Side-chain swaps in a nanobody against a bacterial TGS domain-containing protein

The binder covers a surface of the TGS domain-containing protein made of several strands and the helices and loops beside them, where hydrophobic side chains lie among charged ones. All structures are computed, and every change in binding reflects how a predictive model rates the interface, with nothing measured.

Target sequence: MTGTGPRYSTGLGLGEGALPRFVRAAHHLLGLRTFFTTGEKESRAWTFRAGSSAPECAGRIHTDFQRGFIRAETIRWDVLLDEGSWVRARESGLVRSEGKDYRPEDGDVMEFLFNV

Starting nanobody (VHH): QVQLVESGGGLVQPGGSLRLSCVDSRSILEYYQTNWYRQAPGKERELVAALSRSGGTNYADSVKGRFTISRDNAKNTVYLQMRDLKPEDTAVYYCNLFDWARGEYGPWGQGTQVTVSS

Residues are numbered sequentially along each chain, without an antibody numbering scheme. Each mutant is made from, and compared with, the best design so far, called the parent.

The W100H mutant, in CDR3, is predicted to be a weaker binder than the parent. The tryptophan lies against target T37, I61, F65, E111, F112 and F114, and hydrogen bonds to T37 and E111. Histidine is smaller and more polar and may cover this patch less well here, though the mutant cannot be placed reliably enough to tell.

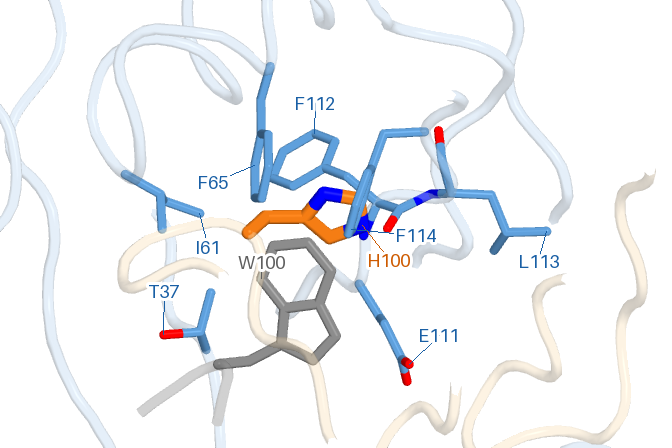
W100H overlaid on the parent's pose near target T37, I61, F65 and E111 to F114, with the old side chain gray, the new one orange and target residues blue. Dashes in these pictures mark polar contacts in a single prediction; the discussion ignores those that don't recur across predictions.

For F98W, also in CDR3, predicted affinity is compromised. The phenylalanine rests against the helical target residues I61 and F65. The mutant's pose is uncertain, so crowding by the larger indole ring is only a possible cause.

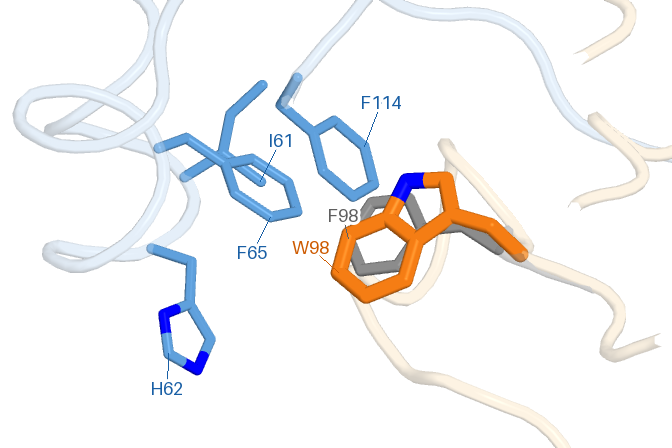
F98W beside target I61, H62, F65 and F114.

The binder with Y105F, in CDR3, is expected to outbind the parent. The tyrosine only grazes target H62, F65, F114 and V116, whereas phenylalanine settles against the first three. Binder F98 also reaches target F114, and framework Y37 gains a hydrogen bond to the backbone of target V116. Removing the hydroxyl probably lets the ring sit closer in this largely nonpolar site. Y105F is carried forward.

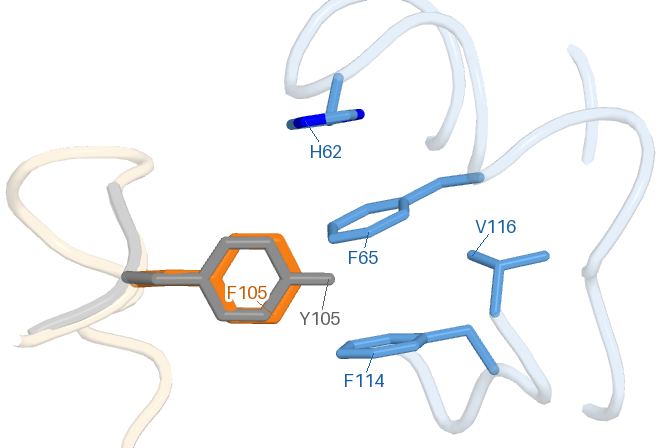
Y105F with target H62, F65, F114 and V116.

Relative to the new parent, F105L weakens the modelled association. Leucine keeps none of the ring's contacts with target H62, F65 and F114, and the bond from binder Y37 to target V116 disappears. Hydrophobicity alone seems insufficient without the reach and flat face of a ring.

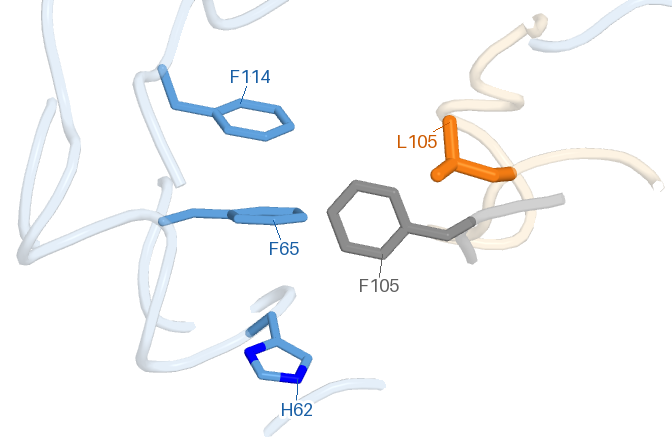
F105L with target H62, F65 and F114.

For R53Y, in CDR2, the computed outcome is strongly negative for binding. The arginine hydrogen bonds to the side chain and backbone of target T38, leans on W86 and forms a salt bridge with E111. No dependable pose emerges for tyrosine, which lacks the charge and multiple hydrogen-bond donors that this spot likely requires.

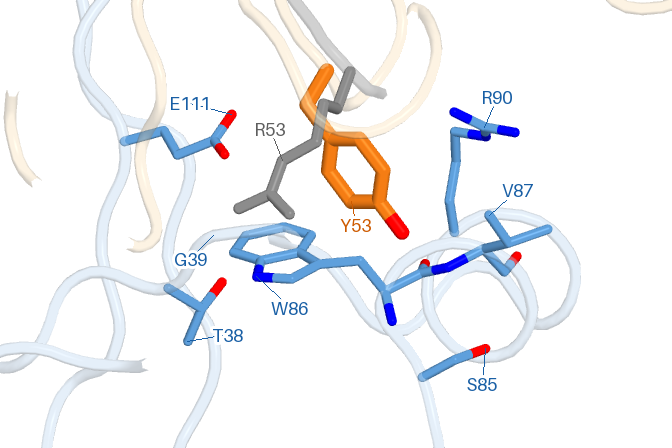
R53Y overlaid on the parent's pose, with target T38, W86, R90 and E111.

The W100H mutant, now made with F105 present, is predicted to be a much stronger binder than the parent. Histidine gives up the tryptophan's contacts with target I61, F65 and F114, keeps T37, E111 and F112, and adds a hydrogen bond to the F112 backbone. Binder Q33 bonds to that backbone too, and binder Y32 to target E40. Only Y105F separates this mutant from the earlier W100H. Plausibly, once binder F98 and F105 cover the hydrophobic patch, position 100 can trade bulk for a polar bond. W100H joins the parent.

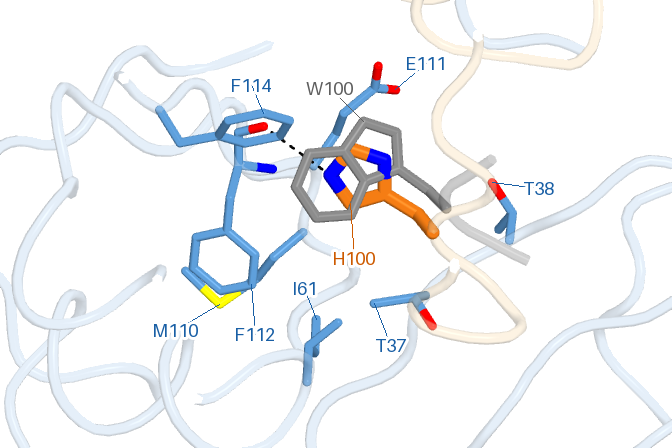
W100H with target T37, I61, E111, F112 and F114.

With N35D, in CDR1, predicted affinity is severely compromised. The asparagine just brushes target F114, and aspartate makes no lasting contact. Binder Q33 and Y37 lose their bonds to the target backbone, and binder F105 leaves target F65. A negative charge sheltered beside a nonpolar ring may be costly enough to unsettle its neighbors.

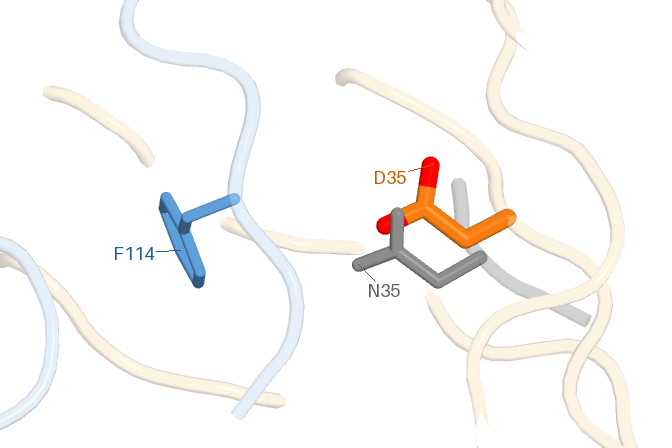
N35D near target F114.

The binder with G103L, in CDR3, is expected to fall far short of the parent. Glycine lies at the fringe of target I61 and H62, while leucine reaches T37, W46, I61 and F112. In exchange, binder Q33, Y37 and F105 lose contact with target F114, V116 and H62, respectively. The new contacts appear to displace more useful ones.

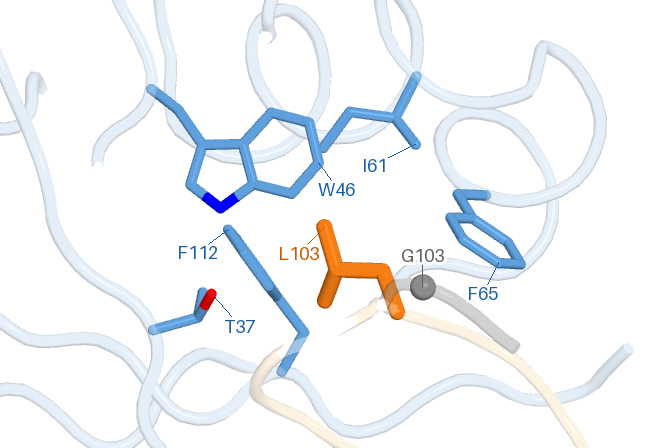
G103L with target T37, W46, I61 and F112.

G103Y sharply weakens the modelled association relative to the parent. Where glycine makes little contact, tyrosine meets target T37, I61, F65 and F112 and bonds to the F112 backbone. Binder Q33 loses its own bond there and its contact with F114, and binder Y37 no longer rests on V116. Like leucine, tyrosine may intrude near target T37 and F112, which binder H100 already engages.

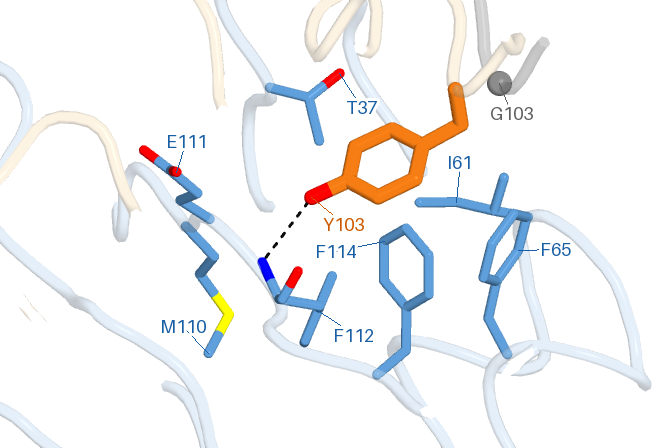
G103Y with target T37, I61, F65 and F112.

The computed outcome of Q33R, in CDR1, is strongly negative for binding. The glutamine bonds to the backbone of target F112 and lies against F114. Arginine may be too long for this space, or its charge unwelcome, but the mutant's pose is too doubtful to say.

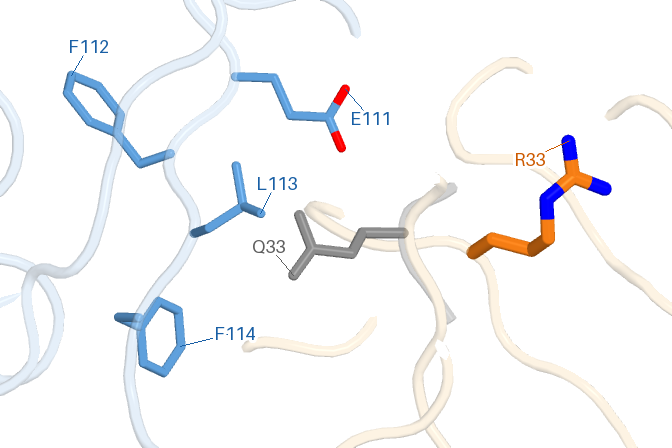
Q33R along target E111 to F114.

The I28T mutant, also in CDR1, is predicted to be a stronger binder than the parent. Isoleucine hardly engages target E40, a loop residue, whereas threonine hydrogen bonds to it. A small hydroxyl donor is a natural partner for a carboxylate, which probably explains the gain. I28T is kept.

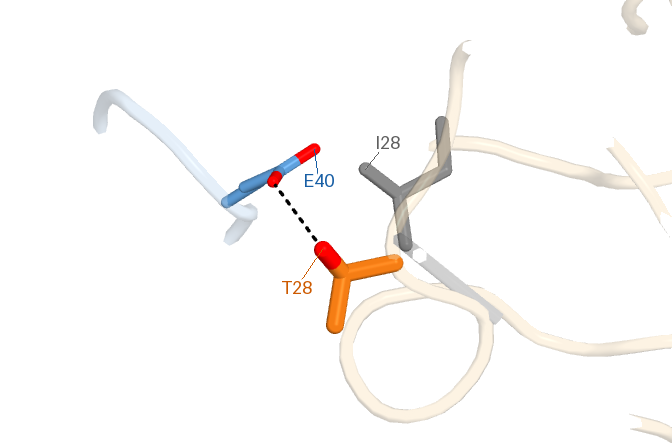
I28T beside target E40.

For Q33A, predicted affinity is compromised. Alanine is too short to keep the glutamine's contact with target F114, and binder Y37 eases away from target V116. Small gains elsewhere evidently do not compensate. Together with Q33R, this suggests a need for a neutral side chain of medium length.

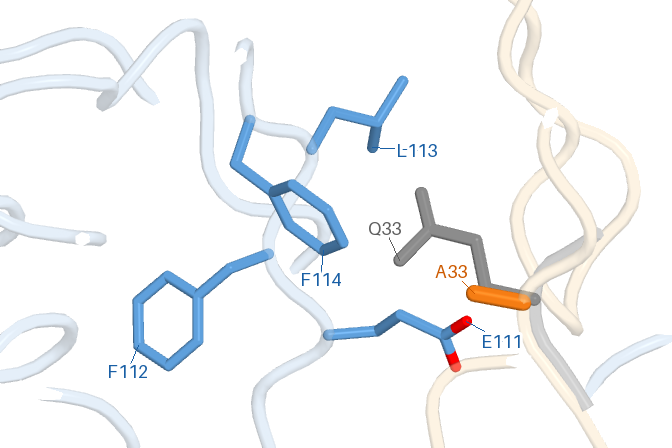
Q33A along target E111 to F114.

The binder with Y31H, in CDR1, is expected to roughly match the parent. Both rings lie against target E40, so this contact seems indifferent to which is present. The parent retains Y31.

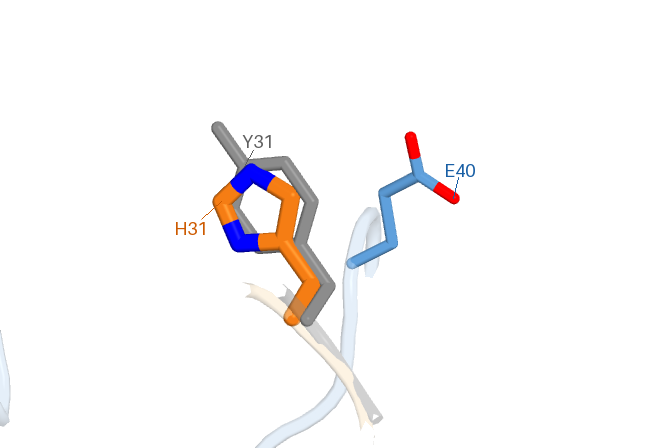
Y31H beside target E40.

Relative to the parent, G55W in CDR2 weakens the modelled association. Glycine skims target R90, and tryptophan instead meets V87 on the same helical stretch. The contacts do not explain the loss, although the loop may depend on the backbone freedom of glycine.

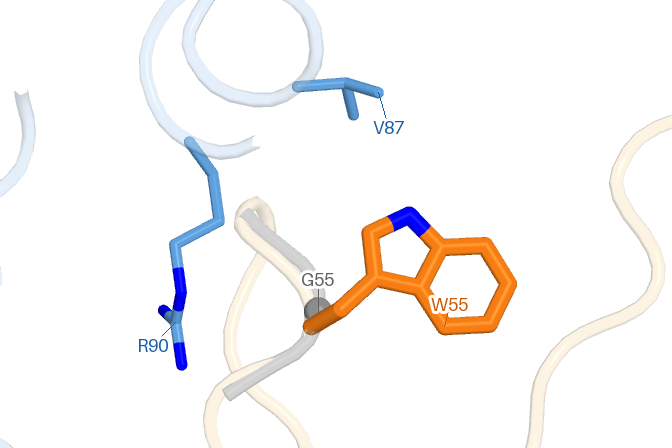
G55W with target V87 and R90.

For G103R, the computed outcome is essentially flat, and the swap is not kept. Unlike glycine, arginine lies against target W46 and I61, but it brings its charge close to target R44. Binder Q33 gains a bond to target E111, while binder F98 loses target I61, so gains and costs may cancel. Arginine stays clear of target T37 and F112, perhaps explaining why it is tolerated where leucine and tyrosine are not, although this parent also carries T28.

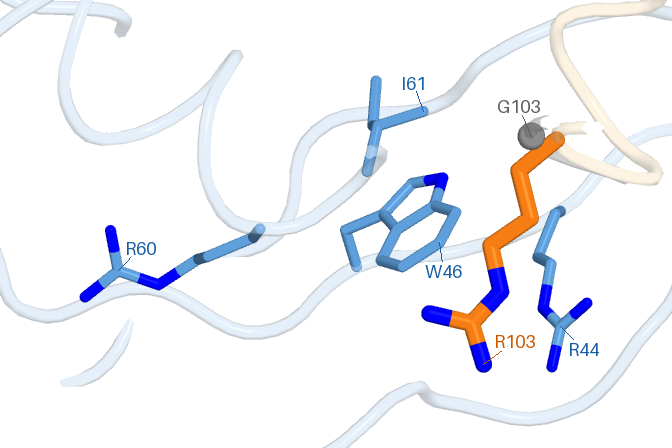
G103R with target R44, W46 and I61.

The A101Y mutant, in CDR3, is predicted to be about equivalent to the parent. Alanine touches target T38 and E42, while tyrosine spreads over G39, E42, S43 and R44 and hydrogen bonds to E42 and R44. However, binder R102 loses its salt bridge with target E42, and binder T28 its bond to target E40. The exchange appears even, and A101 stays.

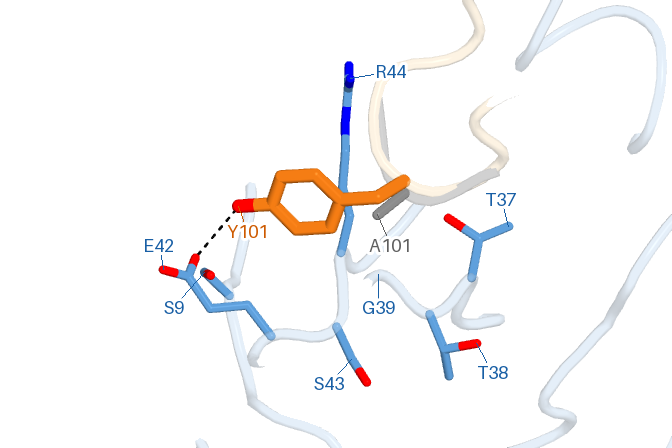
A101Y with target T38, G39, E42, S43 and R44.

The best design overall carries I28T, W100H and Y105F. It is predicted to bind far better than the starting nanobody, with a confidently modelled interface.

Final sequence: QVQLVESGGGLVQPGGSLRLSCVDSRSTLEYYQTNWYRQAPGKERELVAALSRSGGTNYADSVKGRFTISRDNAKNTVYLQMRDLKPEDTAVYYCNLFDHARGEFGPWGQGTQVTVSS

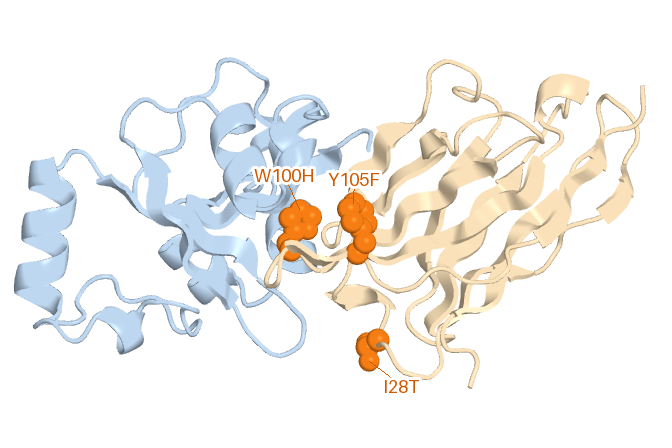
The final complex, with the target pale blue, the binder pale orange and side chains that differ from the start as orange spheres.

The predictions favor a binder that covers the target's I61, H62, F65 and F114 patch with phenylalanines at positions 98 and 105. With F105 in place, they favor histidine at 100, bonding to target T37 and the F112 backbone. Glutamine suits binder position 33, against target F114, and arginine suits 53, between target T38 and E111. At the acidic target loop, a small hydrogen-bond donor at 28 is preferred opposite E40. Binder S52 and S54 bond to target E73, Y37 to V116 and R102 to E42, though none is varied here.

Binder positions 31 and 101 tolerate the alternatives tried without predicted gain. The predictions disfavor tryptophan at 55 or 98, leucine at 105, tyrosine at 53, aspartate at 35, alanine or arginine at 33, and hydrophobic bulk at 103 that reaches toward target T37 and F112. On this surface, added contacts are not expected to help when they displace those already holding the interface together.